Editing a nanobody against the toxin ParE1

The target is the bacterial toxin ParE1: MHKSKYKLSKLAQAHLHKIKNYTVINFSQMQWNSYKDTLLTGFQMLAENPAVGRSCNDIYQNGFYFPIGKHTAYFTKEDGFILVVAVLGQSQLPQNHLR

The starting design is this nanobody: QVQLVESGGGSVQAGGSLRLSCAASGNTLSSYALGWFRQAPGKEREGVAALYSGFGATYYADSVKGRFTVSLDNAKNTVYLQMNSLKPEDTALYYCAAAEYWVGPFTYEEGDIDYWGQGTQVTVSA

Predicted structure:
Amino acid sequence: MHKSKYKLSKLAQAHLHKIKNYTVINFSQMQWNSYKDTLLTGFQMLAENPAVGRSCNDIYQNGFYFPIGKHTAYFTKEDGFILVVAVLGQSQLPQNHLR
Amino acid sequence: QVQLVESGGGSVQAGGSLRLSCAASGNTLSSYALGWFRQAPGKEREGVAALYSGFGATYYADSVKGRFTVSLDNAKNTVYLQMNSLKPEDTALYYCAAAEYWVGPFTYEEGDIDYWGQGTQVTVSA
């Protein structure tokens, strides 16, 4: 059976790198391993259930968002996959971080 | 442009171990999502393991979890696949692969891969 896919944009990959660095520096590698699994599992859930995303069309045309852990995933719905365009802390303003 | 060259394949008895290496030239591997794929005779190529060092993501196919470990040595620009507790069903041509973007779950279609190696044969005897 074909599994639904997610793809991370370069910006989203950079955001995950920043979250990793913050987590390892302020907590531990073990904490990052756990939180990374939370984030990746969340992206997979969104790929399988993209309708749970809320529209953020006023910020990013045809964009959607959903909270995962302490962050919010921003994504678009594509043909056969979702594209995660950003992963932002819930106090960050998305229009300052979306490109 | 990246060129990938696998090595370390060979014949081993069931229960044995091998370590595959994939050396890269042309660019640094740390910028890529890295994967190992395998193809047994008469079967389609399947993903085995993946790594993206940028945020430390790894993935393993269920058939190899606990037995195989993927790793990257940045200084040598080389990705490794440590294969332990080998079984006859692990017999295949093993390919190193690199992609610009992480795709989950790790079920890359061939079109998602930007660079392939030429393969190294692993044969596991009963």

Residues are numbered sequentially along each chain, without an antibody numbering scheme. All structures and binding effects here are computed and would need confirming by experiment.

The nanobody meets the target with two loops. CDR2 lies against a helical surface, where binder Phe55 packs on target Leu8, Gln13, Leu16 and Trp32. CDR3 follows the target's N-terminal strand, with binder Trp102 and Gly104 making backbone hydrogen bonds to target Leu8 and Tyr6, while its acidic residues pair with target Lys5 and Lys10. Each variant is compared with the template, the best design so far.

What does Phe55→Lys/Glu100→Asp do to the starting design? Predicted affinity falls sharply, and no reliable pose emerges. In CDR2, a positive charge replaces the ring that sat among the target's leucines and Trp32. In CDR3, the acid that paired with target Lys10 becomes shorter. Either could be costly, and this variant cannot separate them.

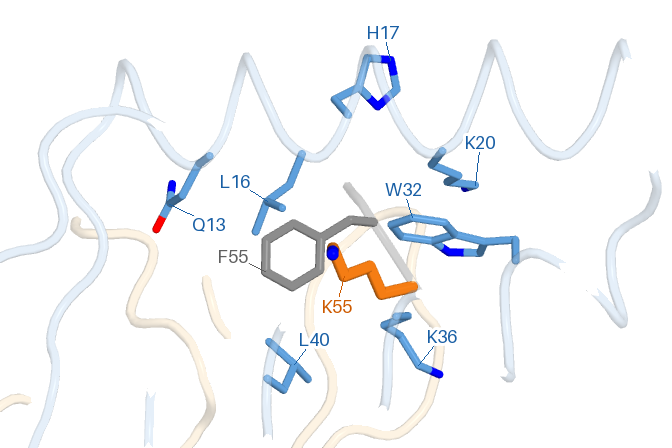
Phe55→Lys laid onto the template's pose near target Gln13, Leu16 and Trp32, with the old side chain gray, the new one orange and target residues blue. Only one of the repeated predictions is pictured each time, with dashes for its possible hydrogen bonds; only those that persist from model to model count as bonds in the text.

How does Thr107→Glu in CDR3 fare? The modelled interface is about as good as before. Threonine only grazed target Lys5, whereas glutamate rests against target Lys3 and makes a backbone hydrogen bond with Lys5. An acid seems suited to these lysines, but no salt bridge forms, and the template stays.

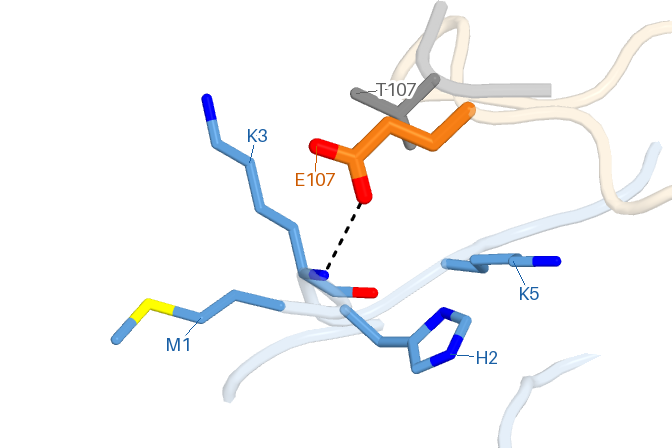
Thr107→Glu beside target His2, Lys3 and Lys5.

What happens with Gly104→Met, also in CDR3? The variant underperforms in silico. Glycine paired its backbone with target Tyr6, and with methionine the binder's placement becomes uncertain. A flexible side chain may gain too little packing here to pay for being held still.

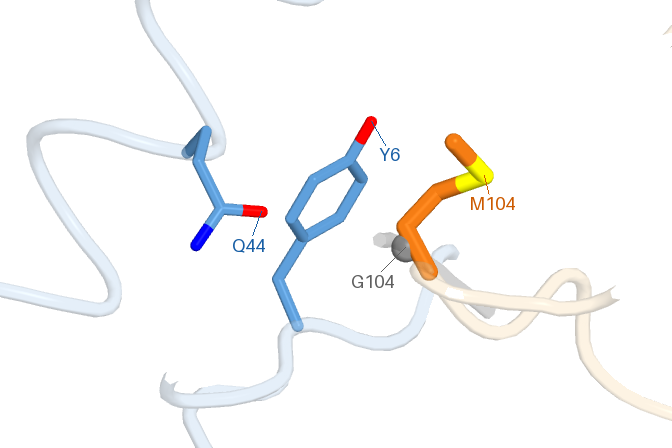
Gly104→Met with target Tyr6 and Gln44.

And Tyr52→Asp/Gly104→Leu? The modelled interface deteriorates badly, leaving no dependable pose. The first edit removes a CDR2 ring that lay on target Gln13, and the second puts a branched side chain at the backbone pairing with target Tyr6. Their separate effects cannot be read from this result.

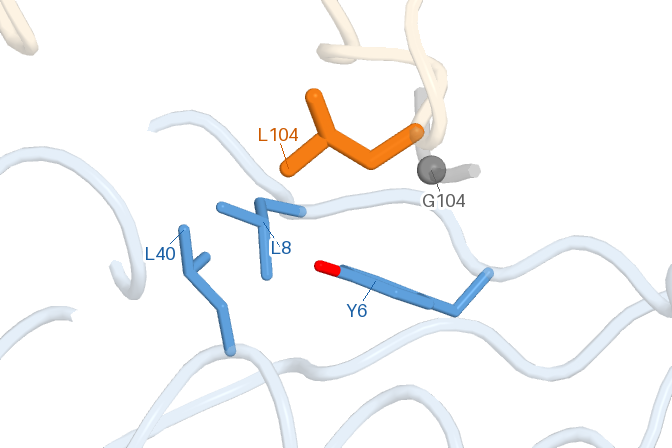
Gly104→Leu with target Tyr6, Leu8 and Leu40.

What follows from Pro105→Thr in CDR3? Predicted affinity falls. Proline lay against target Lys3, Lys5 and Gln44, while the threonine variant has no well-defined pose. Proline's ring also restricts the backbone, so it may hold the loop in a shape that fits the target's strand.

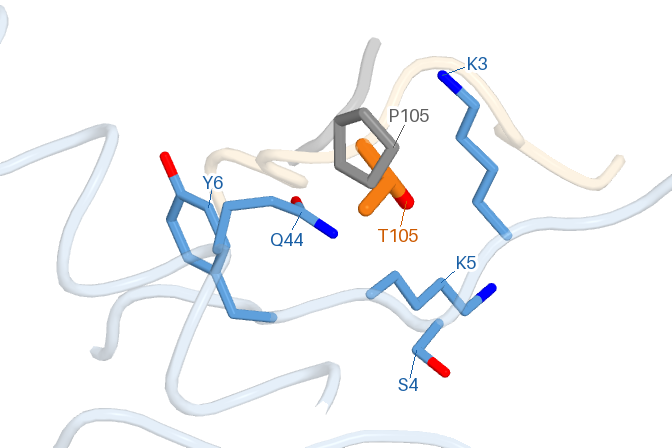
Pro105→Thr with target Lys3, Lys5 and Gln44.

How does CDR2 respond to Gly56→Glu? The modelled interface improves. Glycine offered only a backbone hydrogen bond to target Lys36. Glutamate keeps that bond, packs against target Lys20 and hydrogen-bonds to target Gln29. A long acidic side chain plausibly suits this polar, lysine-bearing surface, and the variant becomes the template.

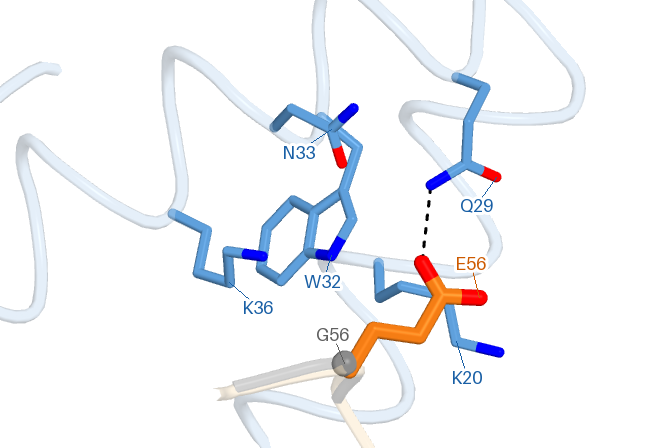
Gly56→Glu among target Lys20, Gln29, Trp32 and Lys36.

What does Thr107→Glu do with Glu56 in place? Predicted affinity is essentially unchanged. Where threonine brushed target Lys5, glutamate lies against Lys3 and Lys5 and makes a backbone hydrogen bond with the latter. Meanwhile, binder Glu56 loses its packing on target Lys20. The changes may offset each other, and the edit is not kept.

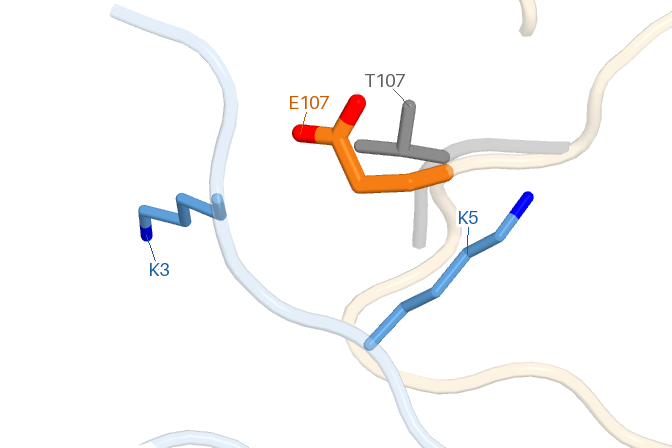
Thr107→Glu with target Lys3 and Lys5.

What about Phe55→Glu? This variant underperforms by a wide margin in silico and cannot be placed with confidence. The template's phenylalanine packs on target Leu8, Gln13 and Leu16, with a backbone hydrogen bond to Trp32. A carboxylate gives up the ring's nonpolar surface and would probably be costly to bury beside leucines.

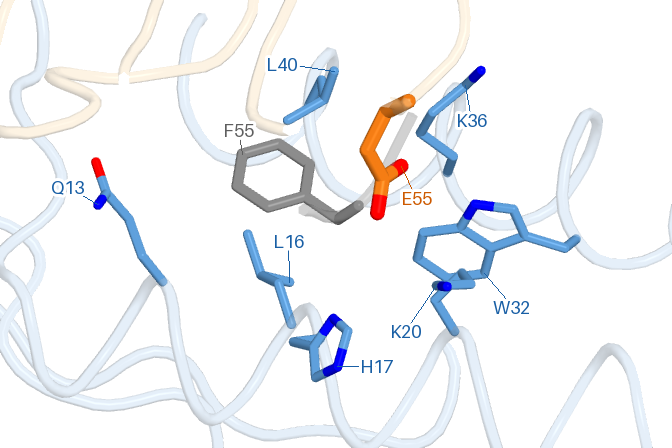
Phe55→Glu laid onto the template's pose near target Gln13, Leu16 and Trp32.

Where does Phe55→Tyr lead? Predicted affinity falls steeply, again without a trustworthy pose. The ring survives, and only a hydroxyl is added. The site by target Leu8 and Leu16 may lack room for that group or a partner for it. Like lysine and glutamate, tyrosine brings polarity to a spot that appears to prefer none.

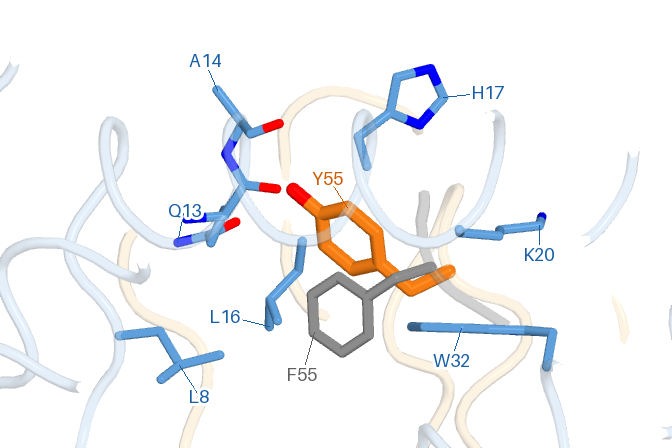
Phe55→Tyr with target Leu8, Gln13, Leu16 and Trp32.

How does CDR3 take Glu100→Ala/Val103→Leu? The modelled interface deteriorates severely, and the pose is unresolved. In this template, Glu100 packs on target Lys10 and makes a backbone hydrogen bond with it, while Val103 lies against target Lys5 and Lys7. Alanine removes reach and charge, and leucine is bulkier and less inclined to form a strand than valine. Either or both may be responsible.

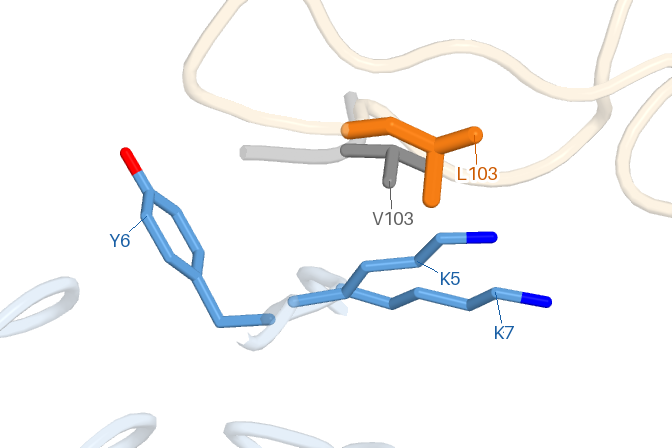
Val103→Leu with target Lys5, Tyr6 and Lys7.

What is the effect of Tyr101→Val in the same loop? The variant performs about level with the template in silico. Valine packs against target Lys10, as tyrosine did, suggesting that this contact needs some nonpolar surface but no aromatic ring. The template keeps its tyrosine.

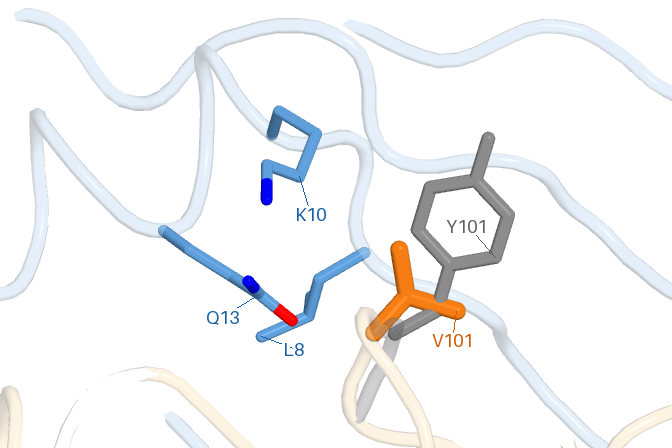
Tyr101→Val with target Leu8, Lys10 and Gln13.

What does Tyr52→Asp do alone? Predicted affinity falls a long way. Aspartate scarcely reaches target Gln13, on which tyrosine rested. Binder Phe55 also loses its packing on Gln13, and binder Trp102 loses its hydrogen bonds to target Tyr6 and Gln13. New packing of Phe55 on target Trp32 and a salt bridge from binder Glu56 to target Lys20 do not compensate. The tyrosine seems to support both loops around Gln13, and its loss could account for the result of Tyr52→Asp/Gly104→Leu.

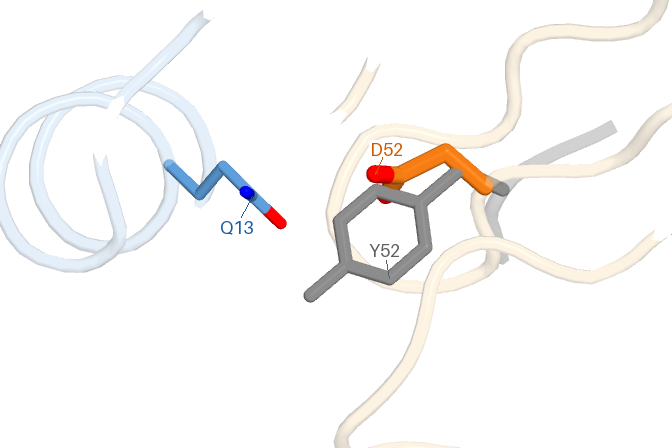
Tyr52→Asp beside target Gln13.

What comes of Gly104→Tyr? It outperforms the template in silico. The backbone pairing with target Tyr6 persists, and the new ring packs against Tyr6 and target Gln44. Binder Glu56 also gains a hydrogen bond to target Trp32. There is evidently room here, and a flat, rigid ring may fill it better than methionine did. Tyr104 joins Glu56 in the template.

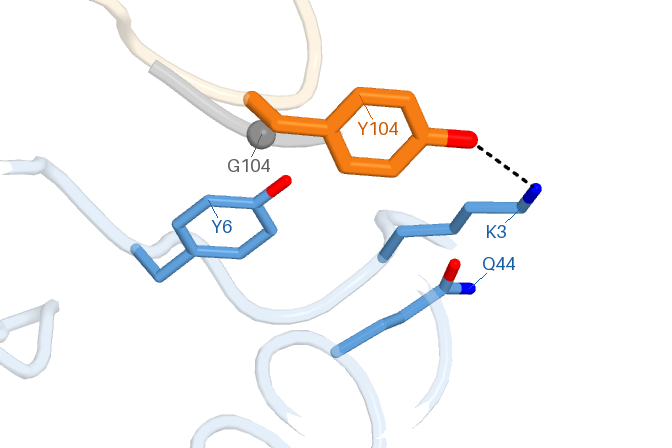
Gly104→Tyr with target Lys3, Tyr6 and Gln44.

How does Gly54→Tyr/Tyr104→His compare? The modelled interface deteriorates greatly, with no convincing pose. Gly54 in CDR2 made a backbone hydrogen bond with target His17, and a bulky ring may crowd that approach. Histidine offers a smaller, more polar ring to target Tyr6 and Gln44. Neither edit can be singled out.

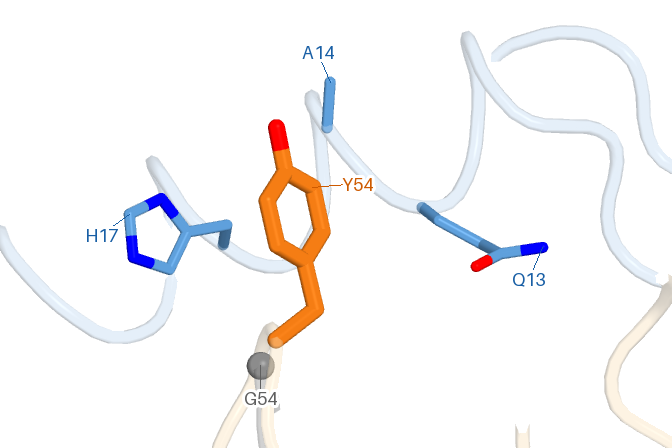
Gly54→Tyr with target Gln13, Ala14 and His17.

And Pro105→Gly? Predicted affinity falls heavily, and the binder's position is left in doubt. Glycine has no side chain to replace proline's packing on target Lys3 and Lys5, and it frees the backbone. Together with the threonine result, this suggests that proline's shape and stiffness both matter.

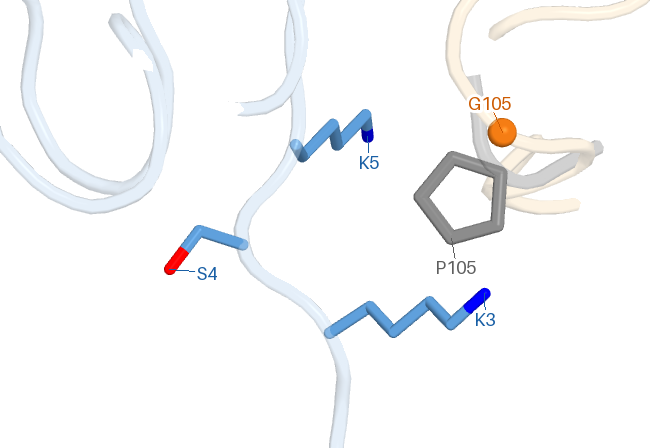
Pro105→Gly laid onto the template's pose near target Lys3, Ser4 and Lys5.

What happens with Phe55→Tyr/Asp112→Phe? The pair underperforms drastically in silico and yields no credible pose. The hydroxyl returns to the site by target Leu8 and Leu16, while CDR3 loses Asp112's salt bridges to target Lys5 and Lys7. Since Phe55→Tyr alone was already very unfavorable on an earlier template, the cost of losing the acid remains unknown.

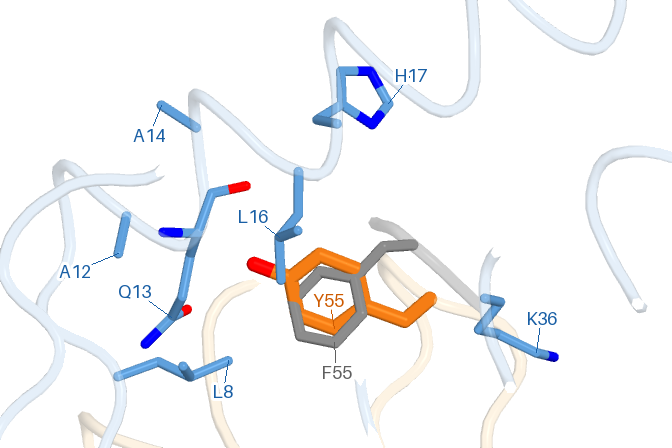
Phe55→Tyr with target Leu8, Gln13, Leu16 and Lys36.

What does Thr107→Glu/Tyr108→Ala bring to CDR3? The modelled interface improves, and both edits are kept. Neither old residue had a steady contact in this template. Glu107 only skims target His2, and Ala108 makes no lasting contact, so the edited side chains do not explain the gain. A salt bridge does appear between binder framework Asp62 and target Lys3, perhaps through a shift in the loop. Thr107→Glu alone was neutral on earlier templates, but neither edit was isolated on this one, so the credit goes to the pair.

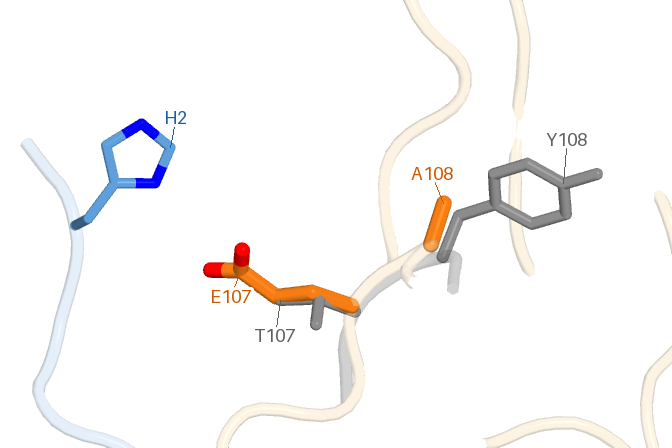
Thr107→Glu/Tyr108→Ala with target His2.

The best design overall carries Gly56→Glu/Gly104→Tyr/Thr107→Glu/Tyr108→Ala. It far outperforms the starting design in silico, and its interface is predicted with confidence.

Its sequence is: QVQLVESGGGSVQAGGSLRLSCAASGNTLSSYALGWFRQAPGKEREGVAALYSGFEATYYADSVKGRFTVSLDNAKNTVYLQMNSLKPEDTALYYCAAAEYWVYPFEAEEGDIDYWGQGTQVTVSA

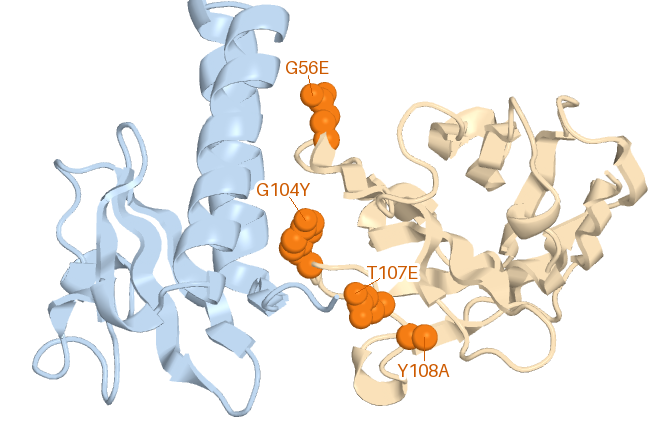
The whole final complex, with the target pale blue, the binder pale orange and the side chains that differ from the start as orange spheres.

So what does this target want from a binder? In CDR2, the predictions favor Tyr52 against target Gln13, the nonpolar ring of Phe55 against target Leu8 and Leu16, and the long, polar Glu56 reaching target Gln29 and Trp32. In CDR3, they favor backbone pairing with the target's strand through Trp102 and Tyr104, with both rings on target Tyr6, followed by a rigid Pro105 against target Lys3 and Lys5. Position 101 accepts either tyrosine or valine, and Glu107 with Ala108 is favored as a pair.

Binder Asp62 and Asp112 supply acids for the target's lysines, although binder Lys65 remains close to the like charge of target Lys3. The individual worth of these residues is untested, as is that of Gly54, Glu100, Trp102 and Val103. The predictions argue against charge or a hydroxyl at position 55, aspartate at 52, methionine at 104, and threonine or glycine at 105. Even on this lysine-rich target, they favor an added acid at a polar site and disfavor one that replaces a well-packed ring.